Tuning a minibinder against a ParB/Sulfiredoxin domain protein

The starting design is a 63-residue minibinder with three helices and a very acidic N-terminus, and it has no reliably predicted way of sitting on its target. That target is a ParB/Sulfiredoxin domain-containing protein from Paenibacillaceae, possibly just one domain of it. Every structure and outcome here is computed rather than measured, with each effect read from a comparison of predicted interfaces.

Target sequence: MSRKLTMNPNFVPVPVHETDELFRNGIFEWNITCVIRMIEDSERDFFKTAIDIRSVSLSPFLKDEHVEAADLSKPIIQAEILPEVYLTIDGNHRVAKARRKQVQRLEAYRLSADQHIPFFTSVRSYQTFIDYWNSKVERSVQRGRSS

Starting binder: DDDDDEEDEEEARRLLRELYEVTEEKGEDGEEVVIQLLWFYRNHKMDLKDLIPFLRALIEYYQ

The predicted pose of the binder on its target:
């Protein structure tokens, strides 16, 4: 059975402040500062898990200086973009450093779709993501088993 | 089926070119934007039916 998302027609993005850190991948942009604050404010609701670094796709645009300076003790943040499919939205330089150092696992906070979609910086990011998720889930049901 | 795939592929290529152009017109690195999107596409189980709406939304964002 599919895990569809419900679109909130009254969605209002969290305001972006001058000092906020953002992560952008195409039309999707998250306010990472707000994500981190949510995690810190409610640590009991968020599980850290060790992930196999080889299962994480490396960003094609990383700066060597930032990779060498990355702190591997700091958990990365991954956002669920389809059921059980995760995109790294914070810590891409940490992943790259871990690979260079042949570290097999990093700690990660894995955020469900419902946990990270409030932090899109625009209505367009939000709507496009939900349409993408629901469309892909629907096509998976058509190709796979129904029940 | 095969016709849908060819039409989607042609549409995706057209939209990629348009995305590059509108991004450059806004003073951003169009090559970087396209490469990042294709990286996402190839590595996160997207198909052309997923990619086309993303391209349209992104073009509209830059206009």

Trial 1. Asp50Ala trims an acidic side chain on the binder's third helix to a methyl group. With the binder unplaced, Asp50 has no known partner. The Asp50Ala form is predicted to grip the target less tightly than the start. It finds no dependable position either, so no contact explains the drop.

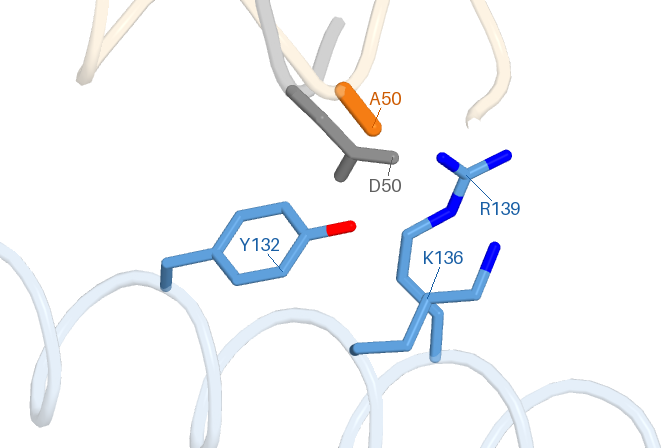
Asp50Ala near target Tyr132, Lys136 and Arg139, with the old side chain in gray, the new one in orange and target residues in blue. These views use one predicted model apiece and draw its polar contacts as dashes; the description keeps to bonds found in a majority of the models.

Trial 2. Ile35Val takes one carbon off a second-helix residue whose contacts are uncertain. Think of it as a roughly neutral mutation for predicted binding. The binder still doesn't settle, and the start remains the running best.

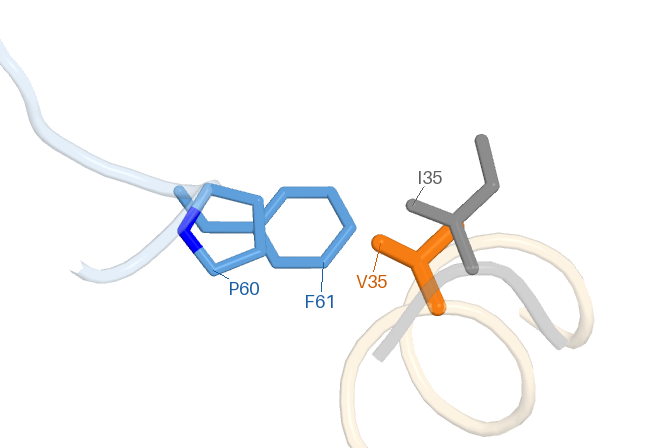
Ile35Val with target Pro60 and Phe61.

Trial 3. Asp50Trp swaps the same aspartate for a large aromatic ring. This mutation impairs predicted binding, and the placement stays uncertain. Alanine and tryptophan differ greatly in size but both lack a charge, which suggests that the acid matters.

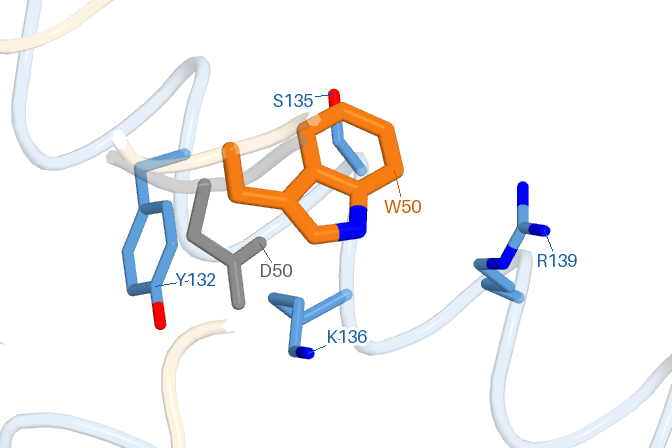
Asp50Trp with target Tyr132, Ser135, Lys136 and Arg139.

Trial 4. Phe40Tyr adds a hydroxyl to a second-helix ring with no established contacts. The Phe40Tyr form holds the target less tightly in the model. A hydroxyl can be costly to bury, but without a trustworthy arrangement of the two chains that is only a guess.

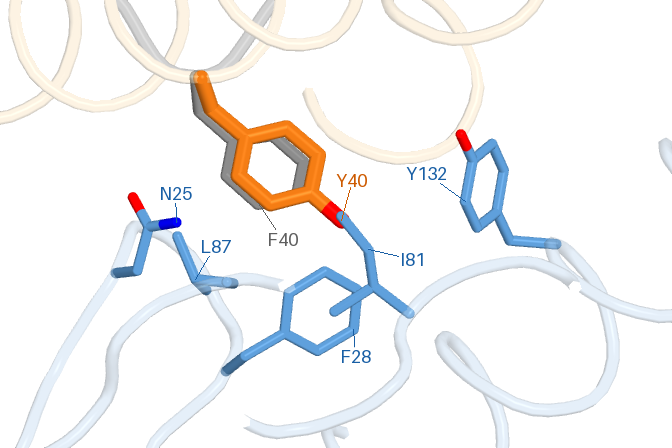
Phe40Tyr with target Asn25, Phe28, Ile81, Leu87 and Tyr132.

Trial 5. Glu32Trp puts a bulky ring in place of a second-helix acid, again with no known partner. Think of it as a downgrade to predicted binding. The binder remains unplaced, leaving the cause open.

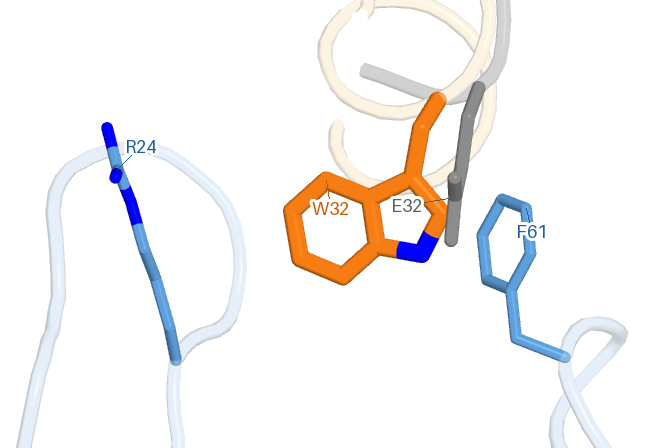
Glu32Trp with target Arg24 and Phe61.

Trial 6. Met46Gln makes the loop before the third helix more polar, while Phe54Leu shrinks a hydrophobic side chain within that helix. Neither old residue has contacts we can trust. The pair is worth a look, because it greatly improves predicted binding, and both mutations enter the running best.

The binder now takes up a definite position. Gln46 rests against target Leu82 and Tyr132 and hydrogen-bonds to the tyrosine, while Leu54 nestles against target Phe28, Thr128 and Tyr132. A new polar anchor and a better hydrophobic fit are both plausible reasons, and the trial cannot divide the credit.

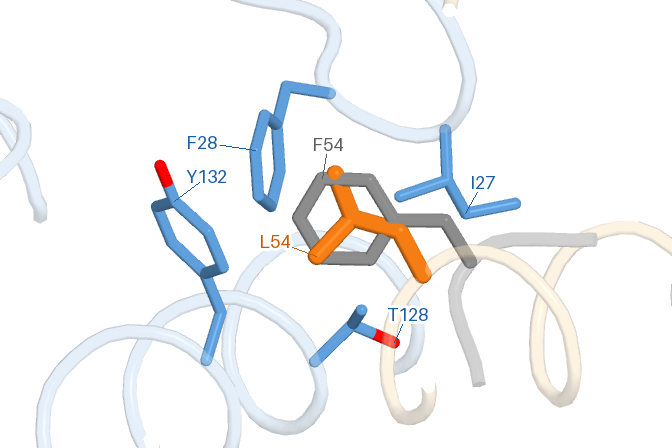
Phe54Leu with target Ile27, Phe28, Thr128 and Tyr132.

Trial 7. Asp50Ser puts a small, neutral side chain where the running best's aspartate leans on target Lys136 and forms salt bridges with both Lys136 and Arg139. The Asp50Ser form is predicted to grip far less tightly. The binder loses its defined position altogether. Serine, like alanine and tryptophan, offers these basic residues no countercharge, which probably explains why all three fare worse.

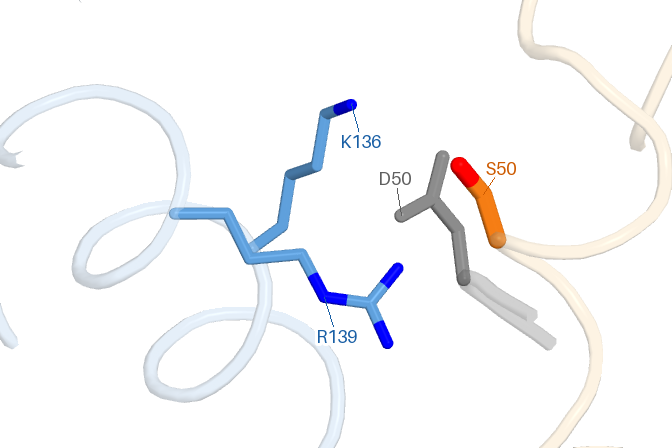
Asp50Ser with target Lys136 and Arg139.

Trial 8. Leu54Glu introduces an acid where leucine touches target Phe28, Thr128 and Tyr132. Think of it as a major downgrade to computed binding. The model can no longer place the binder with confidence. A carboxylate pressed against this largely aromatic patch would likely give up its water without gaining a positive partner.

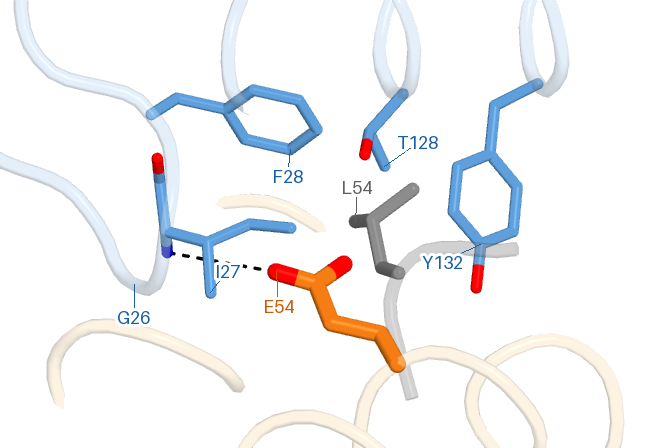
Leu54Glu with target Gly26, Ile27, Phe28, Thr128 and Tyr132.

Trial 9. Leu58Phe enlarges a third-helix residue that lies against target Gly26 and Ile27. It leaves predicted binding about where it was, and the running best stands. The ring keeps both contacts and reaches target Phe28, and binder Asp50 gains a backbone hydrogen bond with Tyr132. However, binder Lys49, Asp50 and Ala57 lose their packing against Arg139, Lys136 and Thr128, respectively. The gains and losses seem to cancel.

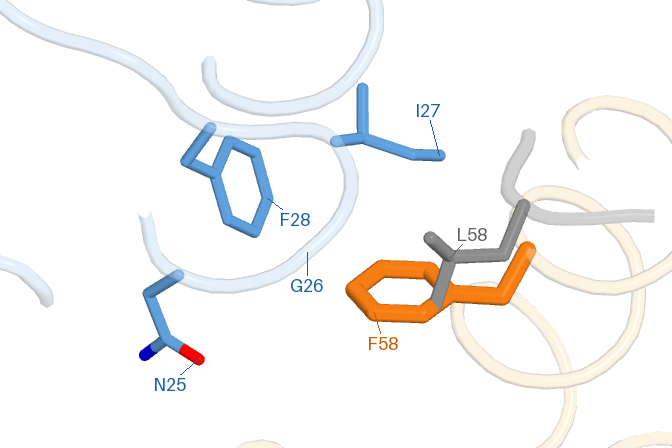
Leu58Phe with target Asn25, Gly26, Ile27 and Phe28.

Trial 10. Asp2Gln neutralizes a first-helix residue with no consistent target contact. Lys49Glu reverses the charge of a third-helix residue that packs against target Arg139 and sits close to the similarly charged Arg143. The doubly mutated form is expected to grip less tightly.

Gln2 still has no partner. Glu49 keeps the packing and forms salt bridges with both arginines, but binder Glu60 loses its bridge to target Arg124. Attraction at one end of the helix may come at a cost to the other, though neither mutation can be blamed individually.

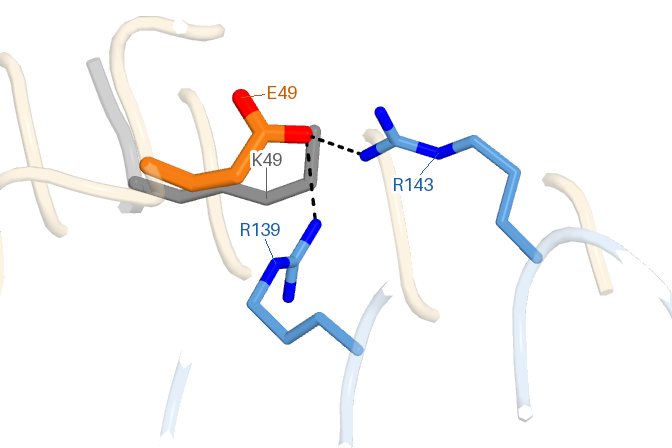
Lys49Glu with target Arg139 and Arg143.

Trial 11. Lys49Ile, made alone, replaces that lysine beside target Arg139 and Arg143 with a branched hydrocarbon. Think of it as a step down in predicted binding. Ile49 still touches Arg139, and the like-charge pairing is gone. Binder Phe40 gains contacts with Asn25 and Phe28, and binder Asn43 hydrogen-bonds to Ser57, but binder Pro53 comes off Tyr132. These shifts don't clearly explain the result, though both replacements for Lys49 coincide with a lost contact farther along its helix.

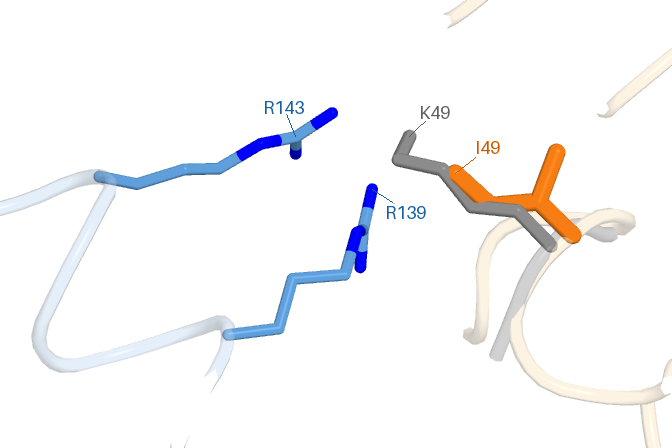
Lys49Ile with target Arg139 and Arg143.

Trial 12. Ile35Val shortens a side chain that now touches target Phe61, and Ala57Leu enlarges a third-helix residue lying against target Ile27 and Thr128. Together they severely impair predicted binding, and the binder has no reliable position. Leucine may be too big for alanine's space. Still, Ile35Val was neutral only in a binder that was already unplaced, so it could contribute here.

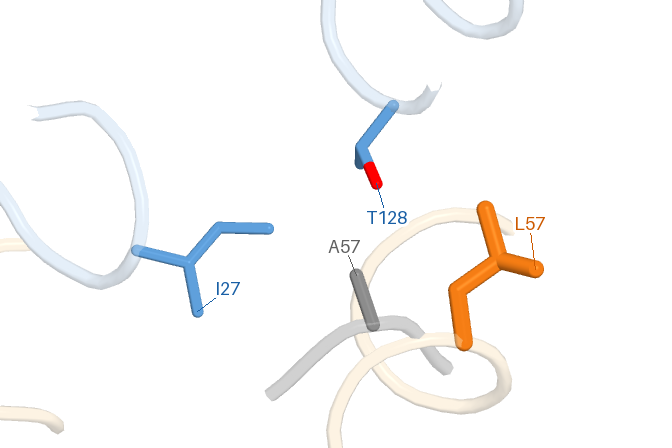
Ala57Leu with target Ile27 and Thr128.

Trial 13. Leu54Val puts a shorter hydrophobic residue at the spot touching target Phe28, Thr128 and Tyr132. The Leu54Val form is predicted to grip more tightly and becomes the running best. Valine gives up Thr128 but keeps both aromatic partners, while binder Phe40 now reaches Asn25 and binder Leu51 reaches Tyr132. A compact, nonpolar side chain here probably lets its neighbors settle closer, a reading that also fits the results with phenylalanine and glutamate.

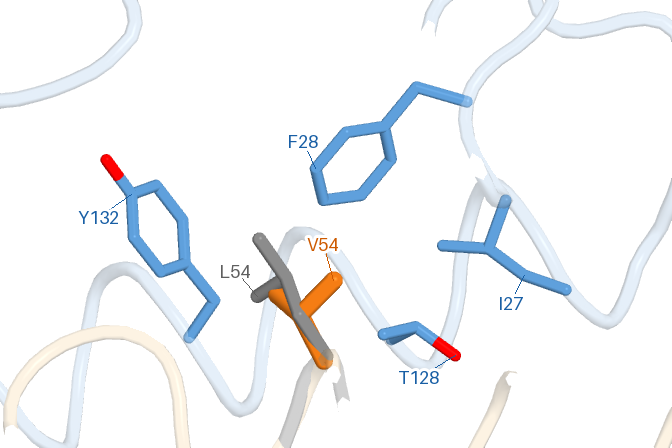
Leu54Val with target Ile27, Phe28, Thr128 and Tyr132.

Trial 14. Asp2Glu lengthens a first-helix acid that makes no lasting contact with the target. Think of it as essentially neutral for modelled binding. Glu2 has the same charge and no partner either, so little change makes sense. The mutation is not kept.

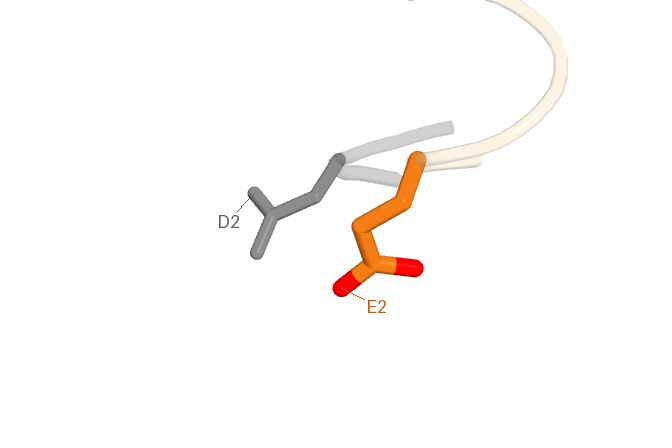
Asp2Glu, with no target residue close enough to draw.

Trial 15. Asp47Ser removes a charge from the loop before the third helix, where the aspartate has no steady hold on the target. This mutation weakens predicted binding. Serine makes no regular contact either, so the interface offers no direct explanation. The aspartate may help shape the start of the helix, or add a longer-range attraction to the target's basic residues.

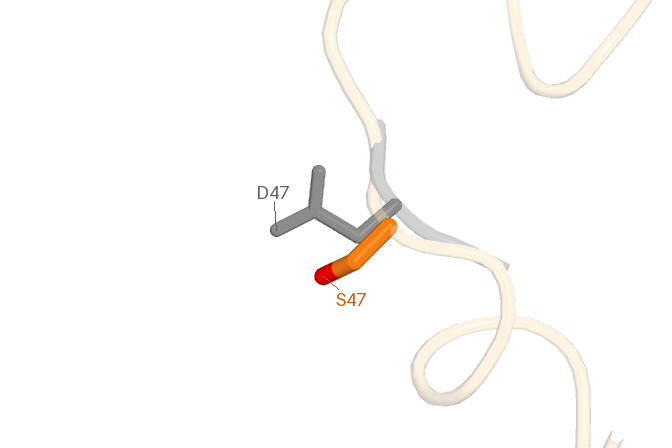
Asp47Ser, with no target residue close enough to draw.

Trial 16. Val33Leu adds a carbon to a second-helix residue that has no persistent target contact. The Val33Leu form is predicted to grip far more tightly and becomes the running best. Leu33 only grazes target Gly26, and binder Leu58 loses its own contact with that glycine, which hardly accounts for so large a gain. Leucine favors helices more than valine does, so it may steady the binder's fold or improve its internal packing.

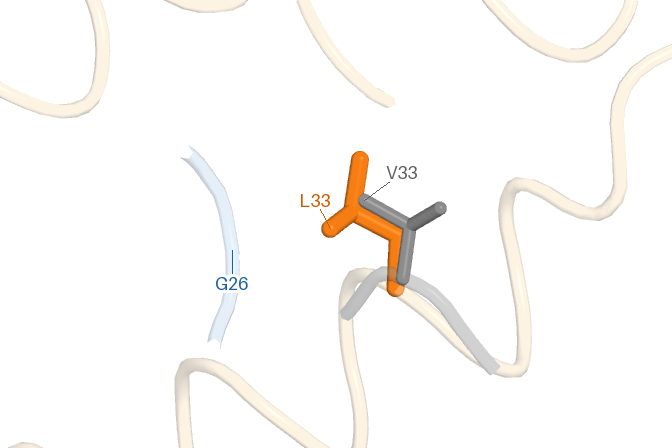
Val33Leu with target Gly26.

The best design overall comes from trial 16 and differs from the start by Val33Leu, Met46Gln and Phe54Val. Its predicted binding is far stronger, and its interface is modelled with confidence.

Final binder: DDDDDEEDEEEARRLLRELYEVTEEKGEDGEELVIQLLWFYRNHKQDLKDLIPVLRALIEYYQ

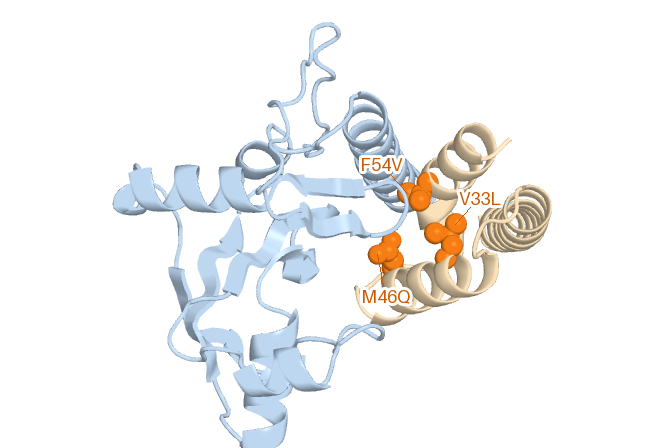
The final complex, with the target in pale blue, the binder in pale orange and the side chains that differ from the start as orange spheres.

So what does this target want? The predictions favor nonpolar packing around target Phe28 and Tyr132. Binder position 54 does best with a compact valine, and Phe40, Leu51 and Pro53 also gather on Tyr132. Gln46 adds a hydrogen bond to it, although that mutation was never tested alone. Beside this patch, the models favor an acid at binder position 50 to pair with target Lys136 and Arg139. Binder Glu60 and Asp5 make further salt bridges to Arg124 and Arg143.

The binder's second helix covers another stretch of the target. Trp39 lies along target residues 57 to 60 and Leu87, hydrogen-bonding to Ser57 and the backbone of Leu58, while Glu32, Ile35 and Gln36 meet Phe61. Trp39 and Gln36 were never varied, so their importance is inferred from contacts alone. The predictions also favor Leu33 and Asp47, despite their having little or no direct contact, and accept either leucine or phenylalanine at 58.

The clearest things to avoid, by these predictions, are a negative charge at binder position 54 and the loss of the one at 50. More tentatively, they favor keeping position 57 small and leaving Glu32, Phe40 and Lys49 alone, even though that lysine sits near a like charge.